Scientist: The target is an RNA polymerase sigma factor 70 region 4 type 2 domain-containing protein from Planctomycetia.

Target sequence: MTPEMLANLISAHAAPLVLFARQWCALPDDVVQEAFVQLHLQQPPPDDPVAWLYRVVRNRAVSASRSDRRRRDRESRRAVDAGWFQPAPDGDRLDRIAAMDALQELPLPEREIIIAHLWGGLTFAQIGGLVDCSAATAFRRYQTALQQLRTRLGVSCPNSN

Starting minibinder: MFEIESEDYYYRTGNNPSRVKVIKVKSDDYTIIFRIFRAYLGDDGKPYFIFILKYEDKDGNTKTHTVSHNIDDDLYEDLLKLLK

Structure prediction before any mutation:
């Protein structure tokens, strides 16, 4: 893996990988940093570095979440007051809260498929490999997740009549 | 052969805690530095993540790549585009 190829992967994928890893662990940036270090050290380089990164990050984030239960404390996370809302001038803040809430309300298997596909750009065959299901099953879970997101965000499907 | 060094740096900007983690990977031909900055920036104090990749060749030439920080800012618009 050349340094330039590595930089391009970080530019394209570091932020989506952080979003992905934080579904499990408190320090997702550490997990993602270590995954890119491992990618650099990998011999031979993986044929599909993006899918490889999602696999490694998923495995490490799950492992880190087990450790986090033993060291849980408040210094790495802010409390979010979700039960208190005023008509504020910042509509962008309200939209971000609604989007995060909708995503967090999905079951984790569907949530990881949305993140891997939408921001990670993984195909359903790659996602099936990541979560150990068929491409067809990954696609059906993705469709279910889309319907739940549409309902929670108030987005209606266009009328095909 | 690779030599790997890792260090954490903690500091405050006012009341906002910040953390930088640096991993250096040295080989005969290159040094690659993976740097992650985690800070609470902006008026609302939300966490920001900045990934920095720097590599130096044997001649001292360097390239630095600074990569994205807060995906939450794009989350709503990206979901709306998907859901149409």
């Amino acid at each position: 893996m050349t340094p330039e190829m590595l930089a391009n992967l970080i530019s394209a994928h570091a932020a989506p990988l952080v979003l992905f890893a934080r579904q499990w662990c408190a320090l997702p940036d550490d997990v993602v940093q270590e995954a890119f270090v491992q990618l650099h050290l990998q011999q031979p380089p993986p044929d599909d570095p993006v899918a490889w990164l999602y696999r490694v990050v998923r495995n490490r984030a799950v492992s880190a979440s087990r450790s986090d239960r033993r060291r849980r404390d408040r210094e790495s996370r802010r409390a979010v007051d979700a039960g208190w809302f005023q008509p504020a001038p910042d509509g962008d803040r309200l939209d971000r809260i609604a989007a995060m809430d909708a995503l967090q309300e999905l079951p984790l298997p569907e949530r990881e498929i949305i993140i891997a596909h939408l921001w990670g750009g993984l195909t359903f065959a790659q996602i099936g490999g990541l979560v150990d299901c068929s491409a067809a099953t990954a696609f059906r879970r993705y469709q279910t997740a889309l319907q739940q997101l549409r309902t929670r965000l108030g987005v209606s499907c266009p009328n095909s009549n | 052969m690779f030599e790997i060094e890792s260090e954490d740096y903690y500091y405050r900007t006012g009341n906002n805690p910040s953390r930088v983690k640096v991993i250096k990977v040295k080989s005969d031909d290159y040094t690659i530095i993976f740097r992650i900055f985690r800070a609470y920036l902006g008026d609302d104090g939300k966490p920001y993540f900045i990934f920095i990749l720097k590599y130096e060749d044997k001649d001292g030439n360097t390239k630095t790549h600074t990569v994205s920080h807060n995906i939450d800012d794009d989350l709503y618009e990206d979901l709306l585009k998907l859901l149409k």

The structures and effects on binding discussed here are computed, not measured.

What happens in the first candidate, which changes the binder by F34L, F51Q and L83D?

Colleague: It is predicted to weaken binding, so the start remains the reference. On neighboring strands, L34 loses the target's L6, F36 and V37 while gaining I10, and Q51 loses V18 and V32. In the helix, D83 gives up packing against target L149 and R150. Each change plausibly leaves nonpolar surface less covered, but their effects can't be separated.

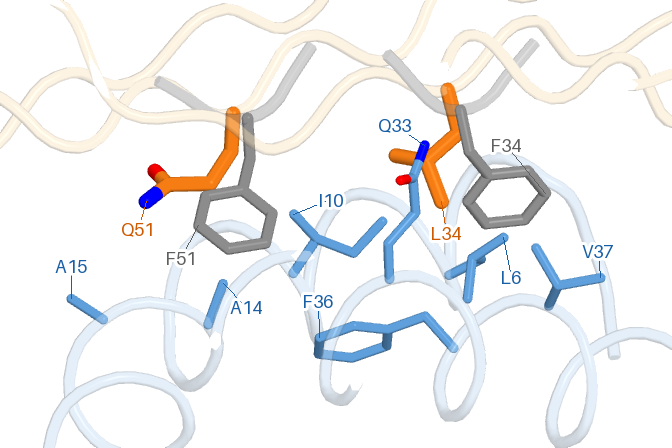
F34L and F51Q near target L6, I10, F36 and V37, with old side chains gray, new ones orange and target residues blue. The close-ups each come from a single predicted structure, whose polar contacts are dashed; the text counts only contacts that most of the models share.

Scientist: What about R35F, on strand 3?

Colleague: Predicted affinity is essentially unchanged, and the reference stays. R35 only grazes target Q33, whereas F35 meets L6, F36, V37 and H40. However, it takes over contacts from binder F34, suggesting that the strand slips and one ring substitutes for another.

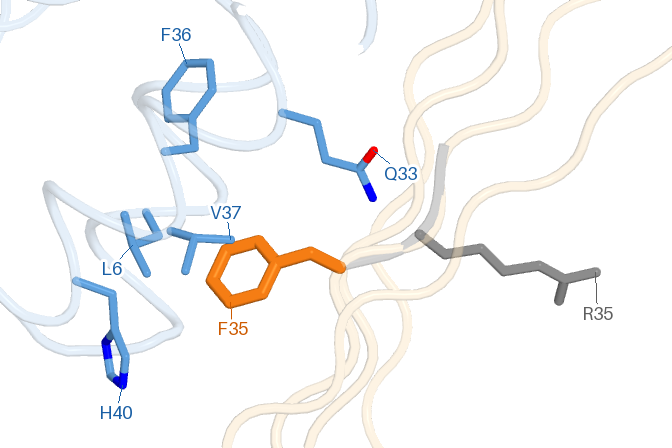
R35F near target L6, F36, V37 and H40, with the old binder overlaid on the new pose.

Scientist: And I32V with H65K?

Colleague: Together they are expected to enhance affinity, making this the reference. On strand 3, the smaller V32 keeps target H40 but loses P3. On strand 5, K65 rests against target A7 as histidine did. These contacts don't explain the gain.

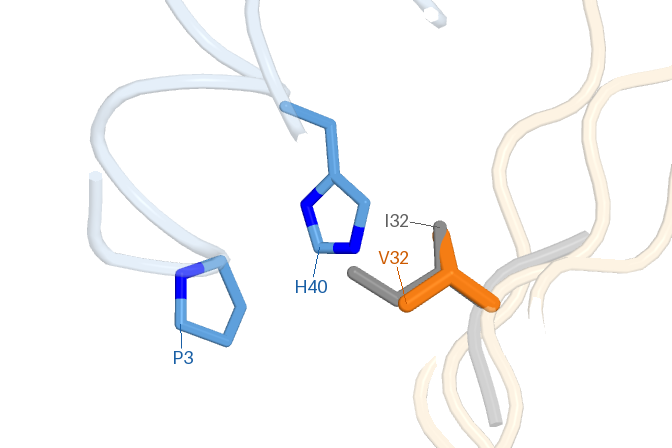
I32V beside target P3 and H40.

Scientist: How does R35F fare on this reference?

Colleague: It is expected to hurt badly and is dropped. F35 reaches target L6 and V37 and makes a backbone hydrogen bond to Q33, while binder V25 loses target H40. The ring may gain its place by disturbing the sheet's fit.

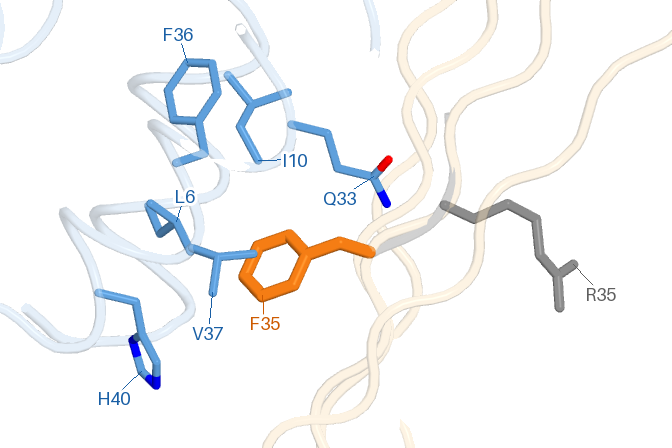
R35F near target L6, Q33, V37 and H40.

Scientist: Suppose we combine V32L, Y40Q and F51Y.

Colleague: That candidate is predicted to weaken binding, so the reference holds. L32 regains target P3, and binder position 40 has no lasting contact either way. Y51 keeps target I10 and Q33 but loses F36. Its hydroxyl may suit that nonpolar patch poorly, though no change is isolated.

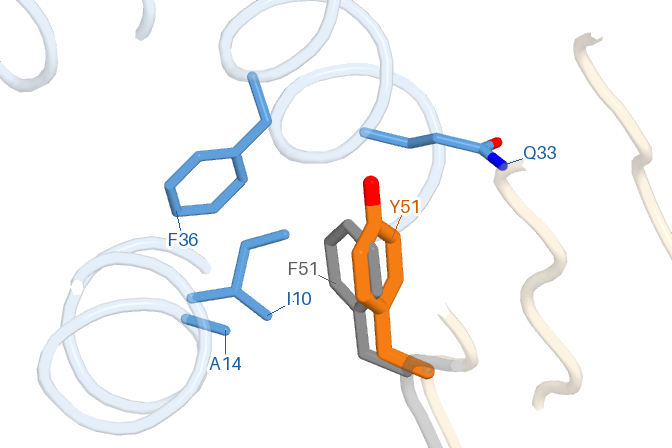
F51Y near target I10, A14, Q33 and F36.

Scientist: What does N70K do, in the loop before the helix?

Colleague: It is expected to reduce affinity and isn't kept. Neither residue touches the target consistently, so the contacts offer no explanation.

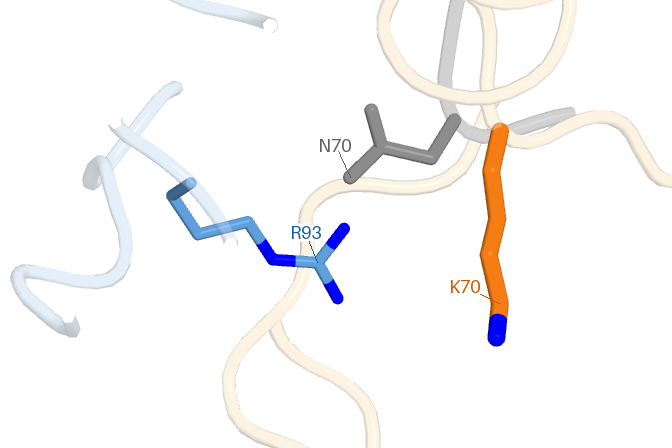
N70K shown with target R93.

Scientist: And I71L, at the start of the helix?

Colleague: It is expected to neither help nor hurt, so I71 stays. Leucine keeps target A15 but loses V18, while binder F49 and F51 pick up target A15 and A14, respectively. The neighbors may compensate.

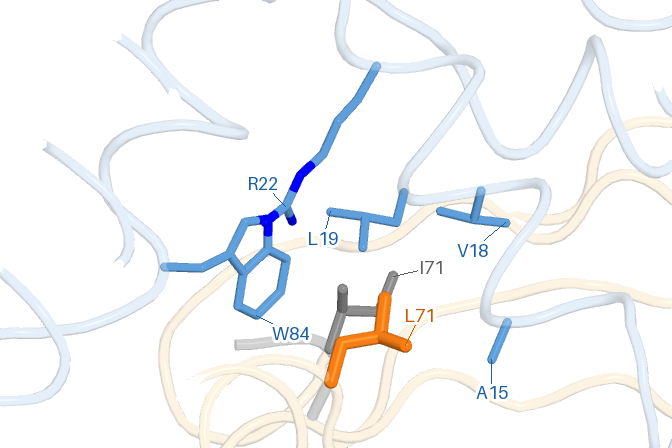
I71L near target A15, V18 and L19.

Scientist: What about F51L alone?

Colleague: Binding is predicted to weaken sharply, and F51 stays. From strand 4, phenylalanine spans target I10, Q33 and F36, while leucine reaches only I10. Being hydrophobic is apparently not enough here, and the ring's size and shape seem to matter.

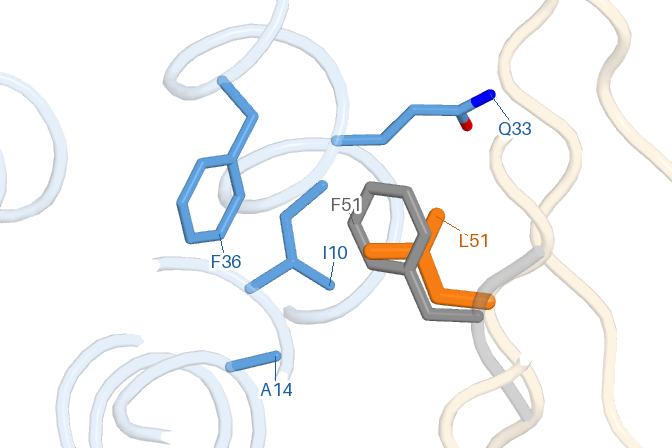
F51L among target I10, A14, Q33 and F36.

Scientist: How about L83V, near the binder's C-terminus?

Colleague: This change is expected to hurt and is set aside. Valine keeps target L149 and R150, including the backbone hydrogen bond, and even adds L153, so the contacts don't account for the result. Valine's lower preference for helices could contribute.

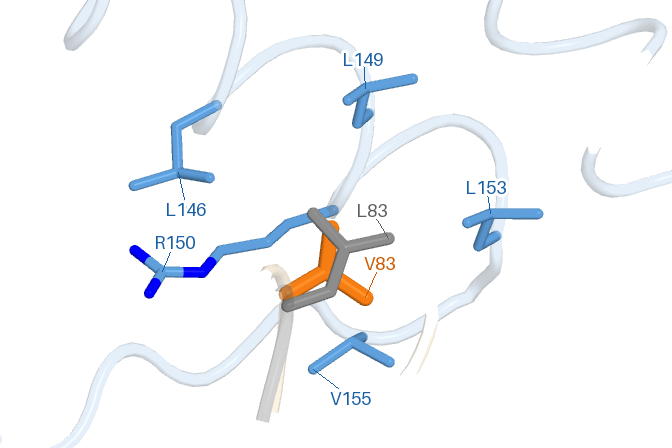
L83V near target L149, R150 and L153.

Scientist: And K21R, on strand 2?

Colleague: It is predicted to strengthen binding and joins the reference. Lysine packs against target Q33, hydrogen-bonds to it through the backbone and forms a salt bridge with E34. Arginine keeps all that and also pairs with D30. Its broad charged tip probably spans this acidic patch better.

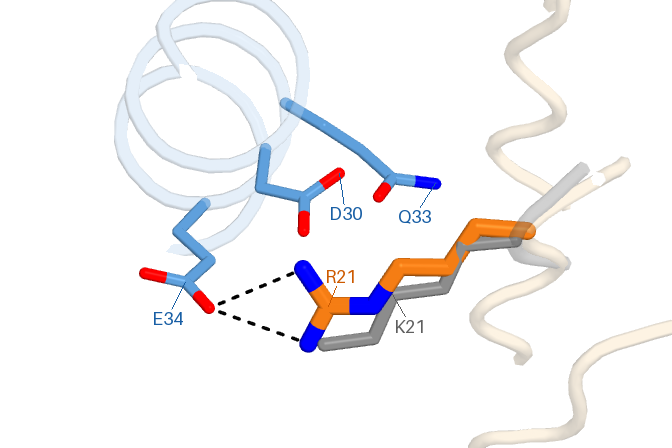
K21R with target D30, Q33 and E34.

Scientist: What comes of D57R, L75V and D78K?

Colleague: The set is expected to help and becomes the reference. R57, on strand 4, makes no persistent target contact, just like the aspartate. In the helix, V75 keeps target L19 and W119 while trading P16 for M100. K78 gives up aspartate's hydrogen bond to target W119 but lies against both L118 and W119. Lysine's long hydrocarbon stem may suit that surface, though no single change can take the credit.

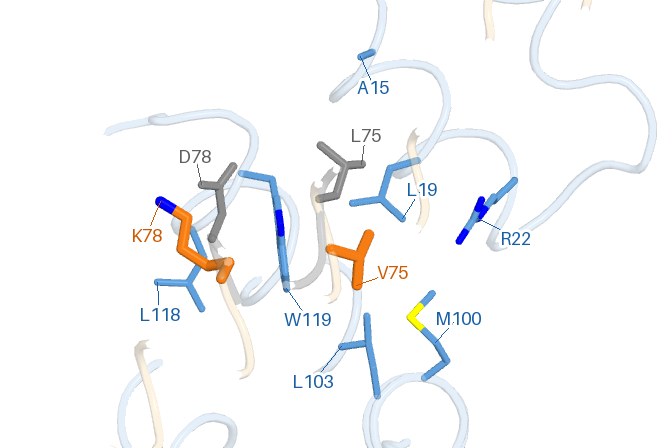
L75V and D78K near target L19, M100, L118 and W119.

Scientist: What about R21L, R38Y and D73Q?

Colleague: They are expected to reduce affinity greatly and are dropped. In the reference, R21 pairs with target D30 and E34, R38 with D29, and D73 with R96. Removing these complementary charges is a plausible cause, but the candidate has no reliable pose from which to read new contacts.

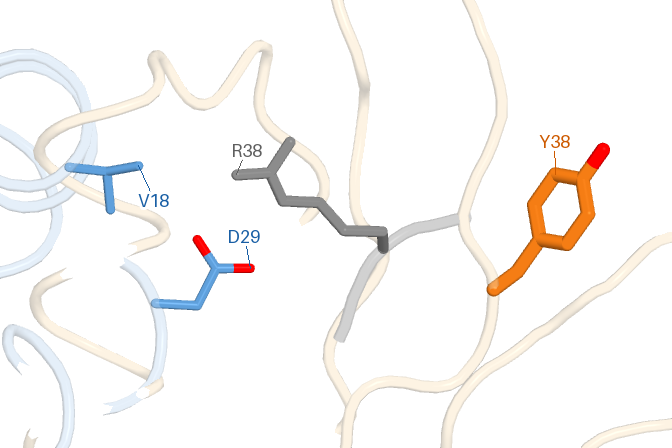
R38Y near target V18 and D29, with the variant overlaid on the earlier pose.

Scientist: And R35F on the current reference?

Colleague: It is predicted to weaken binding substantially, so R35 stays. Like arginine, the ring only brushes target Q33, but the binder shifts and its R21 loses the salt bridge to target E34. Across these backgrounds, F35 seems to rearrange the interface without a predicted benefit.

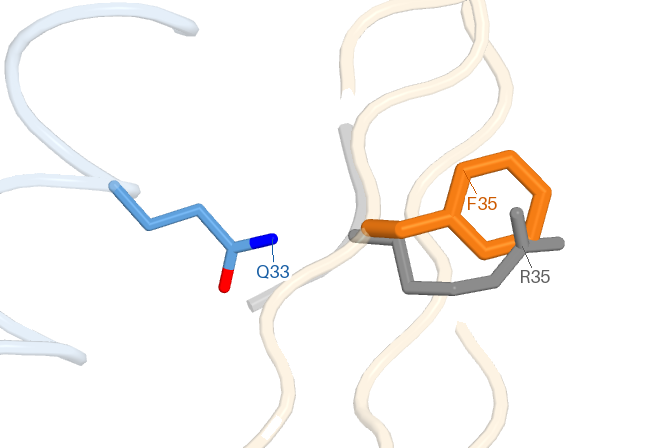
R35F beside target Q33.

Scientist: What does H69F do, on strand 5?

Colleague: A large reduction in affinity is expected, and the reference stands. Histidine rests against target A15. A bulkier, nonpolar ring may not fit there, but no trustworthy pose emerges to support that idea.

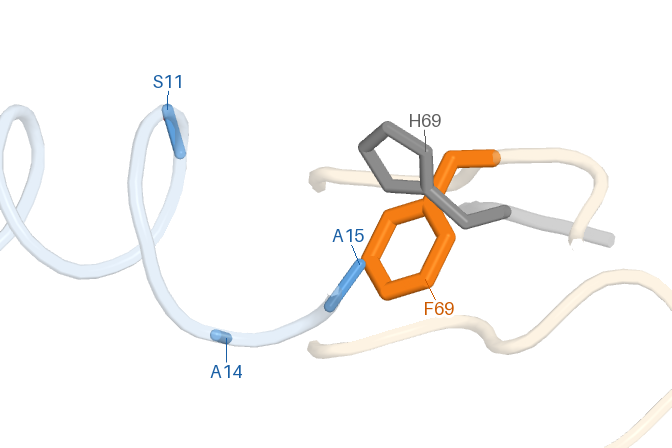
H69F near target S11, A14 and A15, with the variant overlaid on the earlier pose.

Scientist: How about R21D, F34I and L53I?

Colleague: This candidate is expected to hurt severely and isn't kept. D21 would bring negative charge toward target D30 and E34. I34 removes the ring covering target L6, F36, V37 and H40, and I53 reshapes the side chain against L6, A7 and I10. Any could contribute, and the new pose is too uncertain to interpret.

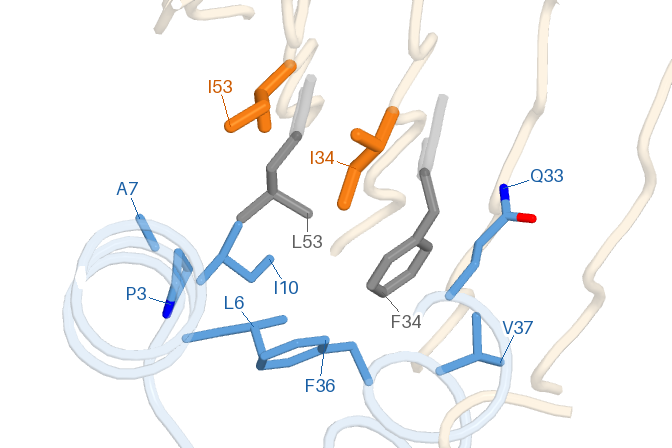
F34I and L53I near target L6, I10, F36 and V37, with the variant overlaid on the earlier pose.

Scientist: And I36Y, V75F and L79A?

Colleague: They are predicted to weaken binding considerably, so the reference holds. On strand 3, Y36 adds target V18 and V32, and in the helix F75 adds L103. But A79 loses target A99 and L149, keeping only W119, and binder R21 loses its salt bridge to target E34. The rings may crowd the interface while alanine leaves a gap.

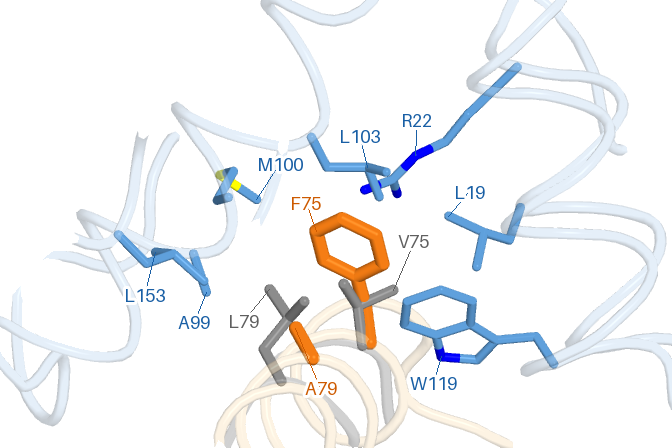
V75F and L79A near target A99, M100, L103 and W119.

Scientist: What about S6R, on strand 1?

Colleague: Expected affinity hardly moves, and S6 stays. Serine has no regular target contact, while arginine forms a salt bridge with target E34. Binder R21 already pairs with that residue, so another partner may add little.

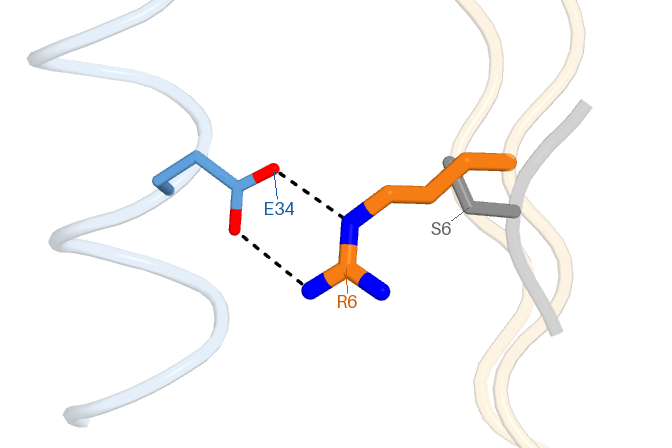
S6R with target E34.

Scientist: And F2Y, in the N-terminal loop?

Colleague: It is predicted to leave binding about the same and isn't adopted. Either ring packs against target L41, and the hydroxyl gains no contact.

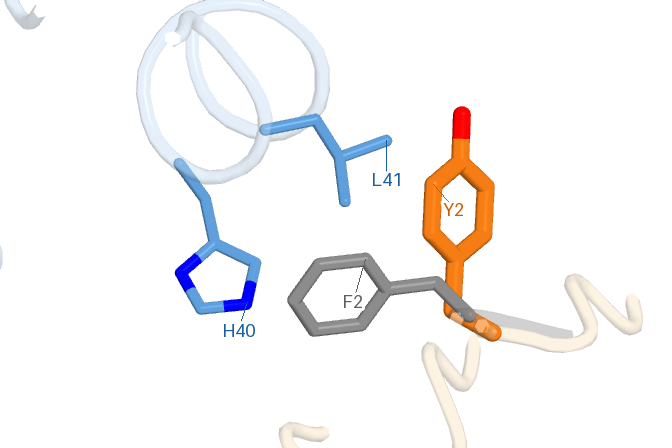
F2Y near target H40 and L41.

Scientist: Which design comes out best, then?

Colleague: The reference carrying K21R, I32V, D57R, H65K, L75V and D78K. It has a confidently modelled interface and is predicted to bind far more strongly than the start.

Its sequence is: MFEIESEDYYYRTGNNPSRVRVIKVKSDDYTVIFRIFRAYLGDDGKPYFIFILKYERKDGNTKTKTVSHNIDDDVYEKLLKLLK

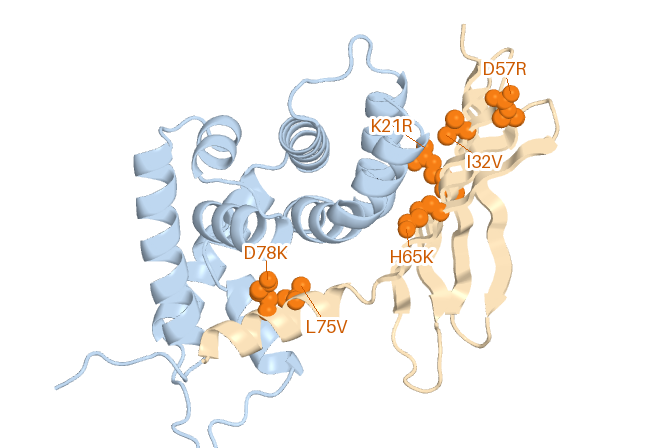
The final complex, with the target pale blue, the binder pale orange and side chains that differ from the start as orange spheres.

Scientist: What does this target want from a binder?

Colleague: The predictions favor a nonpolar sheet face and helix, bordered by matching charges. On the sheet, binder F34, F49, F51 and L53 cover the target surface around L6, I10, V18, F36 and V37. Phenylalanine at 51 has the most direct support, since F34 and L53 change only in combinations.

Along the helix, they favor aliphatic side chains at binder 71, 75, 79, 82 and 83, facing target residues such as A15, M100, W119 and L149, with leucine preferred to valine at 83. Binder K78 also packs against target L118 and W119.

For charge, they favor arginine at binder 21, facing target D30 and E34. The best design also pairs its R19 and R38 with target D30 and D29, and its D72 and D73 with target R22 and R96.

They argue against stripping those charges, shrinking F51, and placing phenylalanine at binder 35 or 69 or lysine at 70. An added contact alone is no assurance of stronger predicted binding.